# Minibinder interface review: CtsR family transcriptional regulator

The target is a CtsR family transcriptional regulator from Eubacteriales.

Target sequence: MKLSDLIAQFITDQLTGQDAVELQRSQLASRFGCAPSQINYVIETRFSPARGFSVESRRGGGGYIRIVRVPMGPSALLQHTVAALGEQVDQSGAQLLLYDLHKAGILGDECFCALKACLGDQALSAVPQPLRPRLRAEMLGAALAALAAEQ

Starting binder: MKKFSSRSKAILIILILFKVLARFIPKYIPDNDDGSDGSSLYKALKVIRYMIKAFIISFKKDDDDDD

The predicted pose of the binder on its target:
Amino acid sequence: MKLSDLIAQFITDQLTGQDAVELQRSQLASRFGCAPSQINYVIETRFSPARGFSVESRRGGGGYIRIVRVPMGPSALLQHTVAALGEQVDQSGAQLLLYDLHKAGILGDECFCALKACLGDQALSAVPQPLRPRLRAEMLGAALAALAAEQ
Amino acid sequence: MKKFSSRSKAILIILILFKVLARFIPKYIPDNDDGSDGSSLYKALKVIRYMIKAFIISFKKDDDDDD
């Protein structure tokens, strides 16, 4: 099990009995023996708004973060994801978003596999690299909007 | 109950991606001004080929007549 998985599991365990948790990045980094940037990476990738979490950072006072579980049904999660989708998304961001929707049951296996492959850098290899994030976001946005309309 | 099978939804999604691609490539990736036939079209077709390959791979999971 990778270190990032262990960190994510620990935070998830802290949320199991609660709707919110406050964590200090330095304490997490000490506990897992890693850099604070690794903690930031895990939070940004595993506890994103698309995954049904709200992350608040407090200024001053040691870098506390507050992670709140936002209860969402599948339709609300999909609509939230569409609204949060920016004008550009990289391959890693797209894959995490598709994984979240697949785990929530919004995407079936076929839809997940097709979208993951079609939004990947290999499929977009003929597109100049600076344009790929914009194309990826347009493609993902259109696909998610269609899924939201079908409900 | 869903109106469409998971496979039918995947097909719909792929068609939507083709539509977006067909709009995006000419808009943001201009052809060379040397008059090269199908430069922008060639790029779009290459992306479509990879998307079709990915689509075929996703359907190898038994819902088409297995080997």

All structures and binding effects described here are computed, not measured.

## Helix 1 and peripheral positions

The first mutant combines L17D and K61R. In the starting binder, which serves as the reference, Leu17 on helix 1 rests against target Leu115, Cys118 and Met139, while Lys61 on helix 2 makes no lasting contact. Computed binding drops sharply, and the mutant cannot be placed reliably. The likely cause is the cost of burying a carboxylate among nonpolar side chains.

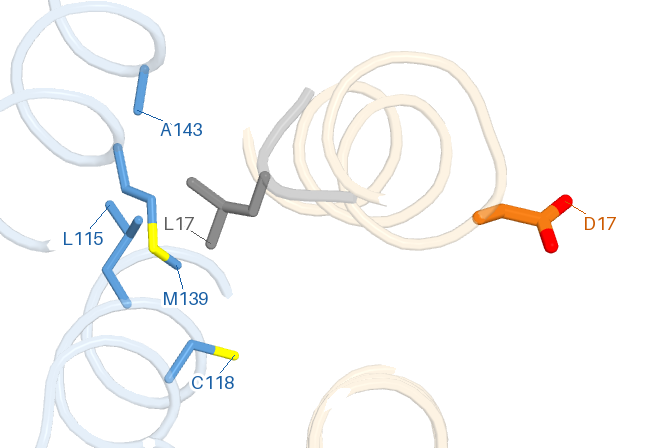
L17D, overlaid on the reference pose near target Leu115, Cys118 and Met139, with the old side chain gray, the new one orange and target residues blue. In every panel, a dashed line is a polar contact in that particular model; some don't hold up in repeat predictions, and the text doesn't count them.

F4R and K43Y replace a loop phenylalanine with no regular partner and a helix 2 lysine that grazes target Ala126. Computed binding holds level. Arg4 finds no partner either, and Tyr43 only grazes the same alanine, suggesting that both positions are peripheral.

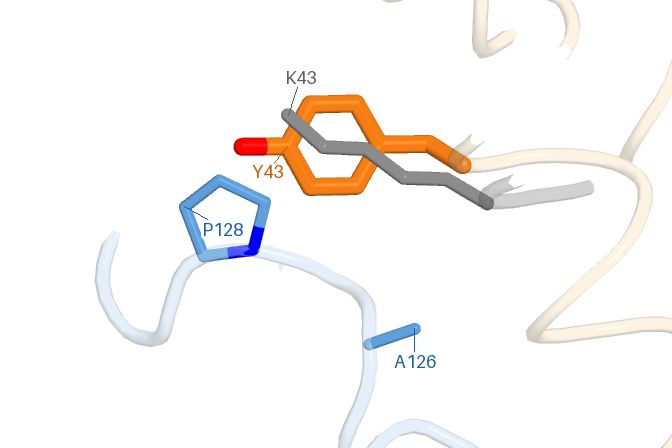
K43Y beside target Ala126 and Pro128.

F4L revisits that loop position, alongside A10V, where helix 1 meets target Glu110 and Cys111. The mutant matches the reference in silico. Leu4 reaches target Glu150 and Val10 keeps the alanine's partners, but binder Ile14 loses target Ala114. These shifts may offset each other.

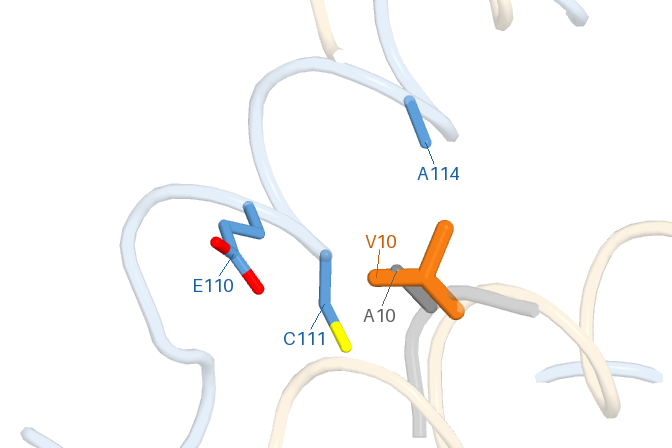
A10V with target Glu110, Cys111 and Ala114.

A10R and I14D change that same alanine and the isoleucine a turn along, which lies on target Ala114. This mutant underperforms badly in silico and has no dependable bound structure. Arginine may be too long for a site that accepts alanine or valine, and aspartate is a poor match for a nonpolar surface.

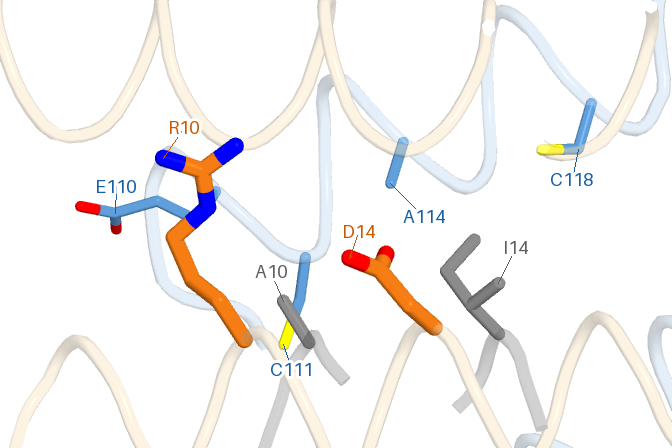
A10R and I14D overlaid on the reference pose, with target Glu110, Cys111, Ala114 and Cys118.

## The hydrophobic face and its rim

I13W, F24M and M51F come together. Ile13 sits among target Leu115, Ala143 and Leu147; Phe24 lies across target Leu131, Arg134, Leu135 and Glu138; and Met51, on helix 2, touches target Cys118 and Met139. Computed binding goes down steeply, leaving no trustworthy pose. The larger rings at 13 and 51 may crowd the interface, while methionine gives up the flat aromatic face at 24.

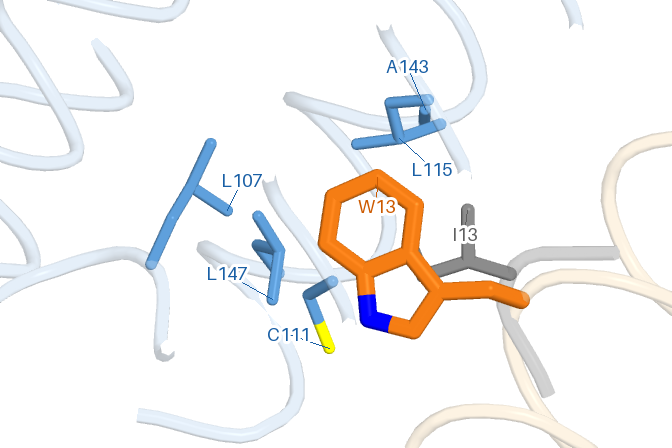
I13W among target Leu107, Cys111, Leu115, Ala143 and Leu147.

L12F and S58Q alter binder residues that just brush target Glu150 and Cys113, respectively. Computed binding is essentially unchanged. Phe12 skims target Ala146 and Glu150, and Gln58 settles against Cys113, but these edge contacts apparently add little.

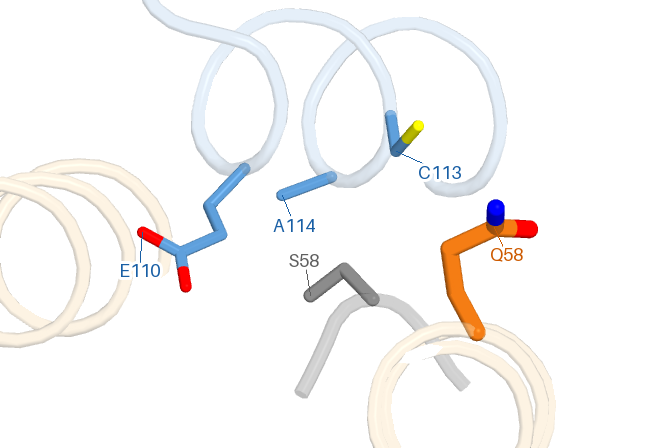
S58Q near target Glu110, Cys113 and Ala114.

I13L returns to the target's Leu115, Ala143 and Leu147 pocket, paired with Y50E, where the helix 2 tyrosine touches target Ala123. The mutant outperforms the reference in silico and replaces it, so both mutations carry forward. Leu13 keeps its pocket and adds target Cys111, while Glu50 stays on Ala123. Binder Lys9 also gains Cys111, and Ile14 gains target Cys118. Leucine's different branching may seat helix 1 better, though Y50E could share the credit.

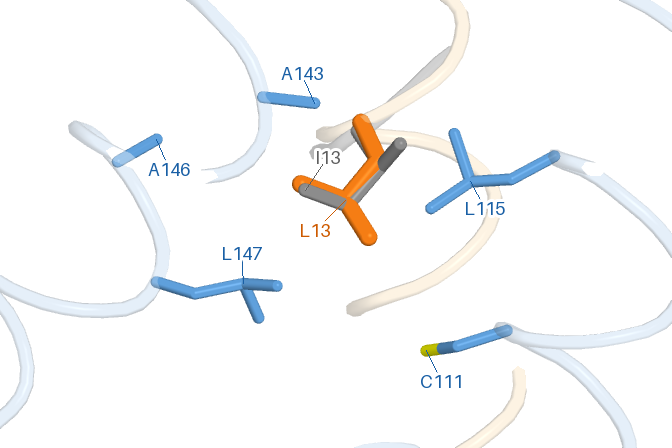
I13L with target Cys111, Leu115, Ala143, Ala146 and Leu147.

The next mutant carries M1L, V47S and D62V. Met1 and Asp62 have no persistent contacts, whereas Val47 on helix 2 lies against target Leu124, Ala126 and Val127. Computed binding stays about the same, and the reference stands. Leu1 and Val62 remain unengaged, and Ser47 only skims the target loop. Binder Leu17 picks up target Leu119 and Ala54 picks up Ala123, perhaps compensating.

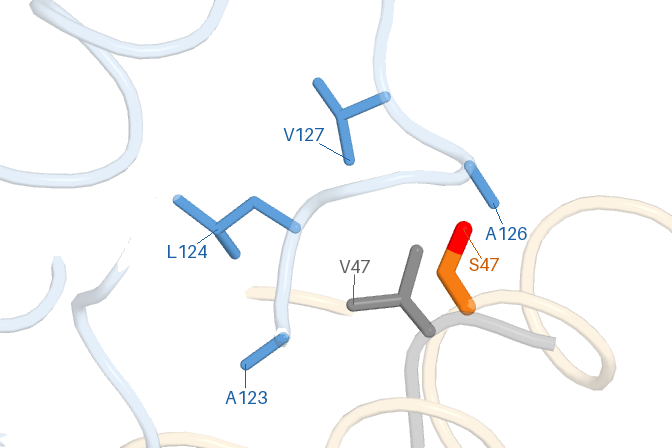
V47S beside target Ala123, Leu124, Ala126 and Val127.

K9M, L13M and E50F follow. Lys9 touches target Cys111 and forms a salt bridge with Glu150, Leu13 fills its pocket, and Glu50 meets target Ala123. Computed binding goes down. Met9 keeps Cys111 but loses the salt bridge, Met13 loses Cys111, and Phe50 stays on Ala123. Either loss could explain the decline, despite a new contact between binder Phe4 and Glu150.

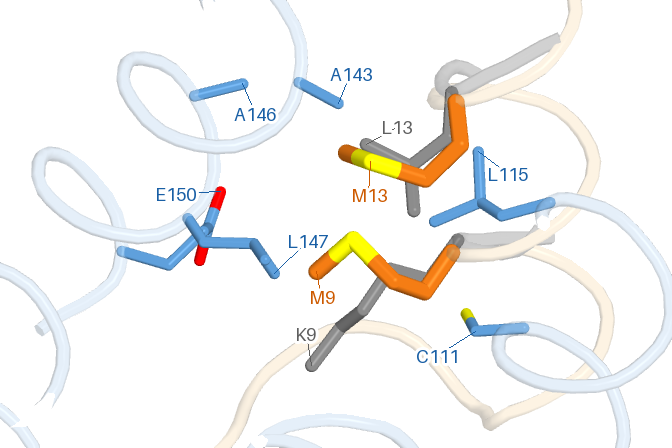
L13M and K9M with target Cys111, Leu115, Ala143, Ala146, Leu147 and Glu150.

## Around target Glu110

S6P and F59Q affect both helices. In the reference, Ser6 lightly touches target Glu110 and Cys111, and Phe59 has no consistent partner. Computed binding goes up, making this the new reference. Pro6 rests on Glu110, and Gln59 brushes target Glu110, Cys113 and Ala114. Binder Ser58 gains Cys113, although Arg7 loses a backbone hydrogen bond to Glu110. Proline may steady the first turn of helix 1, and glutamine may suit this polar edge, but their effects are not separated.

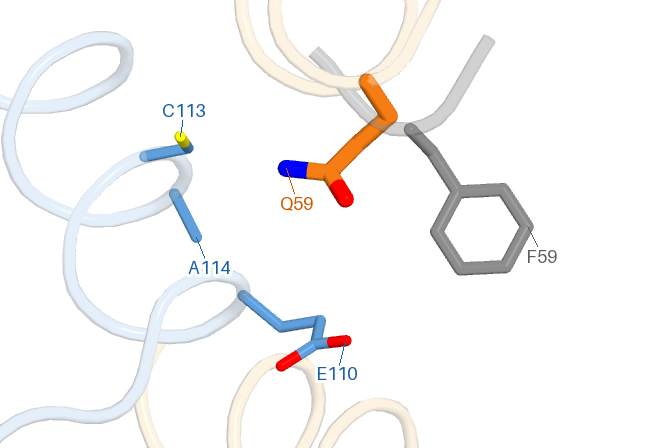
F59Q near target Glu110, Cys113 and Ala114.

## Packing along both helices

V20M and F55V change a helix 1 valine on target Glu138 and Met139 and a helix 2 phenylalanine on target Ala114. The mutant underperforms by a wide margin in silico. Met20 adds target Leu135, but Val55 scarcely reaches Ala114. Binder Pro6, Leu13 and Ile14 lose target Glu110, Leu147 and Cys118, respectively, while Arg7 regains its hydrogen bond and Leu17 meets Cys118. Adding bulk at one site and removing it at another may shift the whole binder.

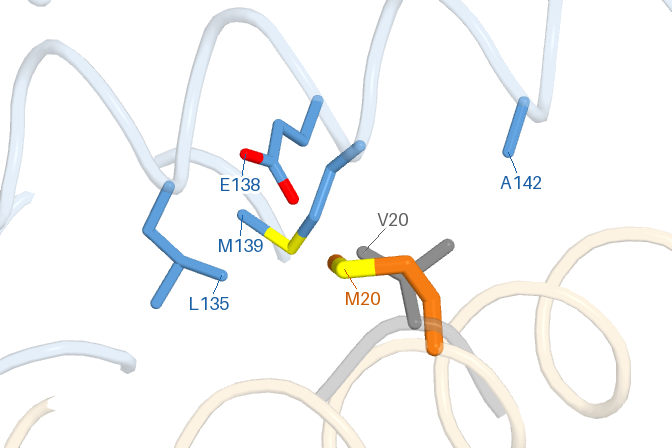
V20M with target Leu135, Glu138, Met139 and Ala142.

P6V, L13K and F24H replace the proline on target Glu110, the leucine in the Leu115 pocket and the ring spanning target Leu131 to Glu138. Computed binding falls far, and no reliable complex emerges. A buried lysine charge is a plausible cause, and histidine also makes position 24 more polar.

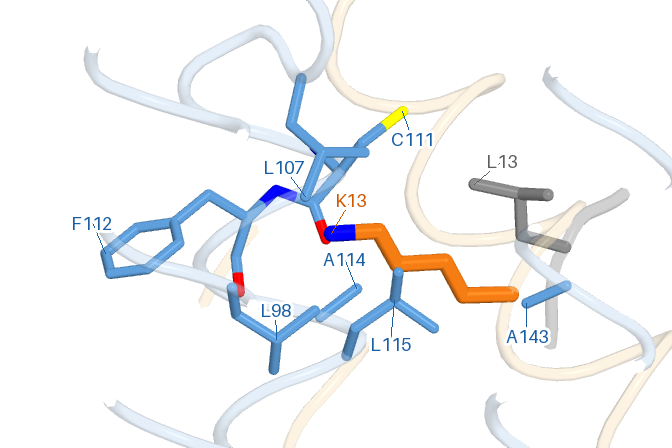
L13K overlaid on the reference pose, with target residues including Leu107, Cys111, Leu115 and Ala143.

V20A comes with I29V and S58L. Val20 touches target Glu138 and Met139, loop residue Ile29 covers target Pro128 and Leu131, and Ser58 meets target Cys113. In silico, the mutant underperforms. Ala20 retains only Met139, Val29 just grazes Leu131, and binder Val47 loses target Val127. The thinner packing seems to outweigh the gains: Leu58 adds target Ala117, Leu17 reaches Cys118, and Arg7 forms a salt bridge with Glu110.

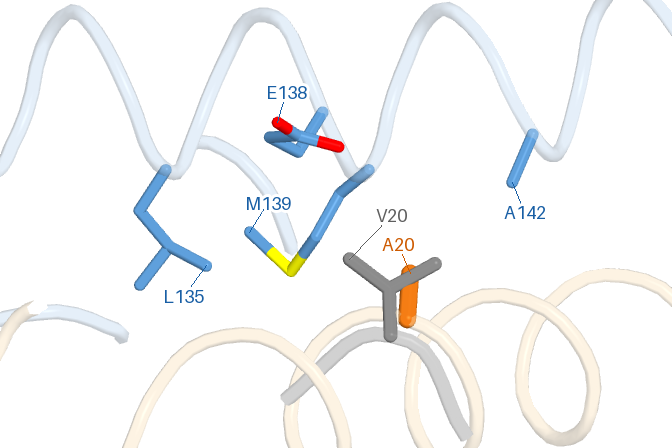
V20A beside target Leu135, Glu138, Met139 and Ala142.

L17K and F24L target the binder leucine on target Leu115 and Met139 and the phenylalanine over target Leu131 to Glu138. Computed binding is much weaker, with no credible placement. Given the aspartate mutant, position 17 probably tolerates neither charge, though losing the ring at 24 may contribute.

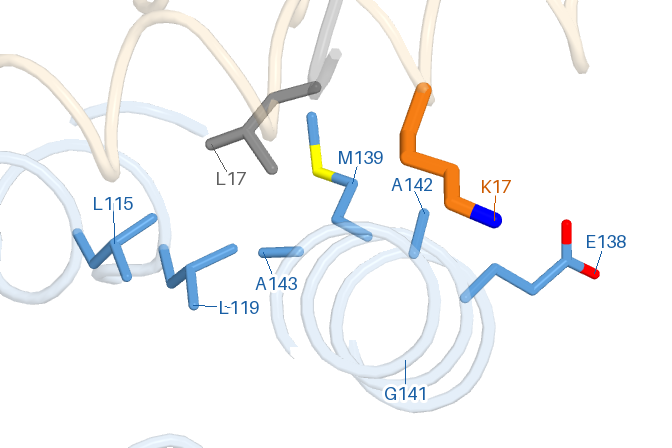
L17K overlaid on the reference pose, with target residues including Leu115, Leu119, Glu138 and Met139.

V47M and A54Y enlarge helix 2 residues that touch target Ala126 and Val127, and target Ala117, respectively. A large drop in computed binding follows. Met47 keeps its partners, but Tyr54 trades Ala117 for a hydrogen bond to target Gln122. Binder Glu50 loses target Ala123, while Leu17 gains Cys118. The tyrosine may wedge helix 2 away from the target.

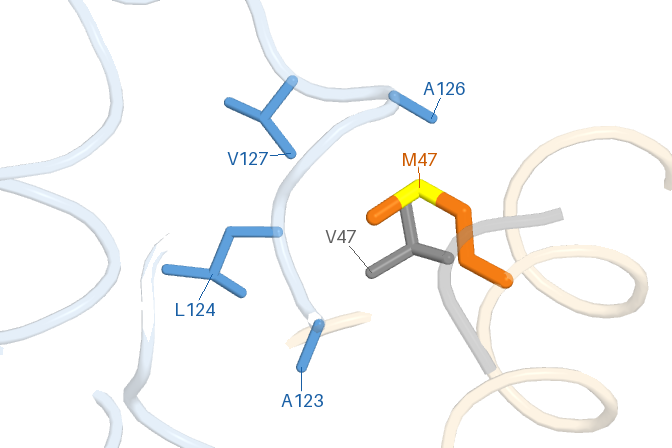
V47M with target Ala123, Leu124, Ala126 and Val127.

L21E and E50V replace a helix 1 leucine on target Leu135 and the glutamate on target Ala123. The mutant heavily underperforms in silico, and its pose is uncertain. Since position 50 keeps its contact as tyrosine, glutamate or phenylalanine, a charge against Leu135 is the likelier problem.

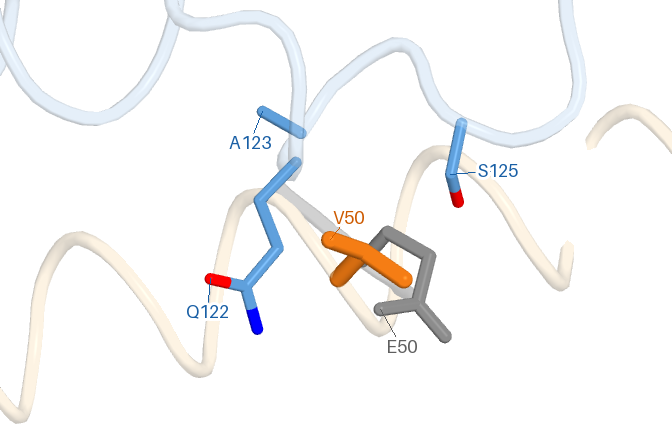
E50V near target Gln122, Ala123 and Ser125.

M1L and D62V return, now with L17M. Met1 and Asp62 lack stable contacts, and Leu17 lies on target Leu115 and Met139. This mutant outperforms the reference in silico, and all three mutations are kept. Met17 extends to target Leu119, Leu1 meets target Ala146, Leu147 and Glu150, and Val62 meets target Asp109, Glu110 and Cys113. Flexible, nonpolar methionine may fill its pocket better. Leu1 and Val62 made no such contacts in their earlier setting, so the gain may depend on the combination.

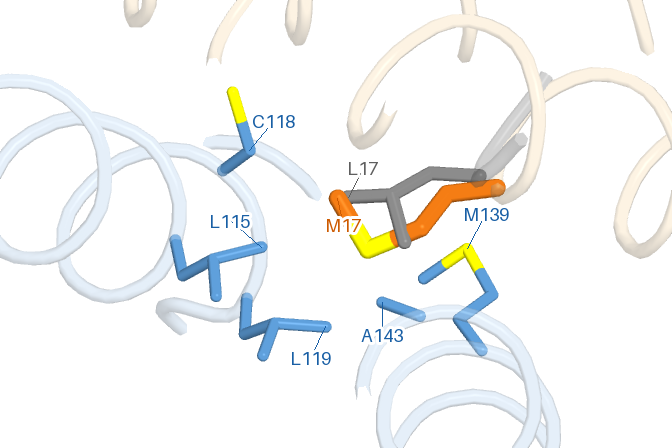
L17M among target Leu115, Cys118, Leu119, Met139 and Ala143.

## What the target wants

That last mutant is the best overall, carrying M1L, S6P, I13L, L17M, Y50E, F59Q and D62V. It far outperforms the starting binder in silico, and its interface is predicted with confidence.

Final binder: LKKFSPRSKAILLILIMFKVLARFIPKYIPDNDDGSDGSSLYKALKVIREMIKAFIISQKKVDDDDD

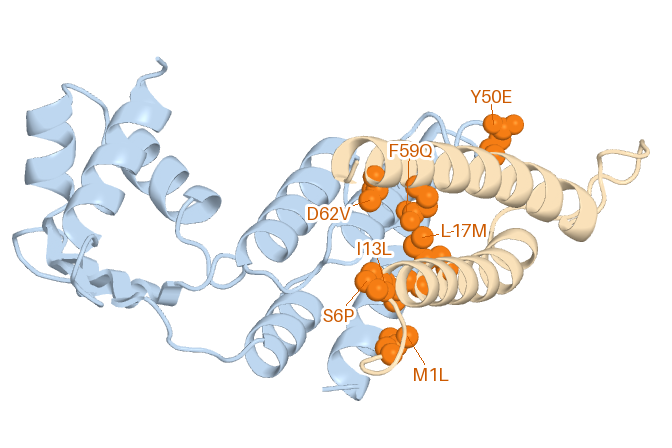
The final complex, with the target pale blue, the binder pale orange and side chains that differ from the start as orange spheres.

The predictions favor a nonpolar stripe along binder helix 1: leucine at 13 in the target's Leu115, Ala143 and Leu147 pocket, methionine or leucine at 17, valine at 20, leucine at 21 and phenylalanine at 24. Alanine or valine suits 10, with isoleucine at 14 and 29. On helix 2, they favor keeping Met51, a small Ala54 and an aromatic Phe55. Near target Glu110, the best design uses Pro6, Gln59 and Val62, while binder positions 4, 12 and 43 appear permissive.

The predictions argue against charges at binder positions 10, 13, 14, 17 and 21, large rings at 13, 51 and 54, and resizing Val20 or replacing Phe24. Every mutant combines several mutations, so each of these preferences is an inference.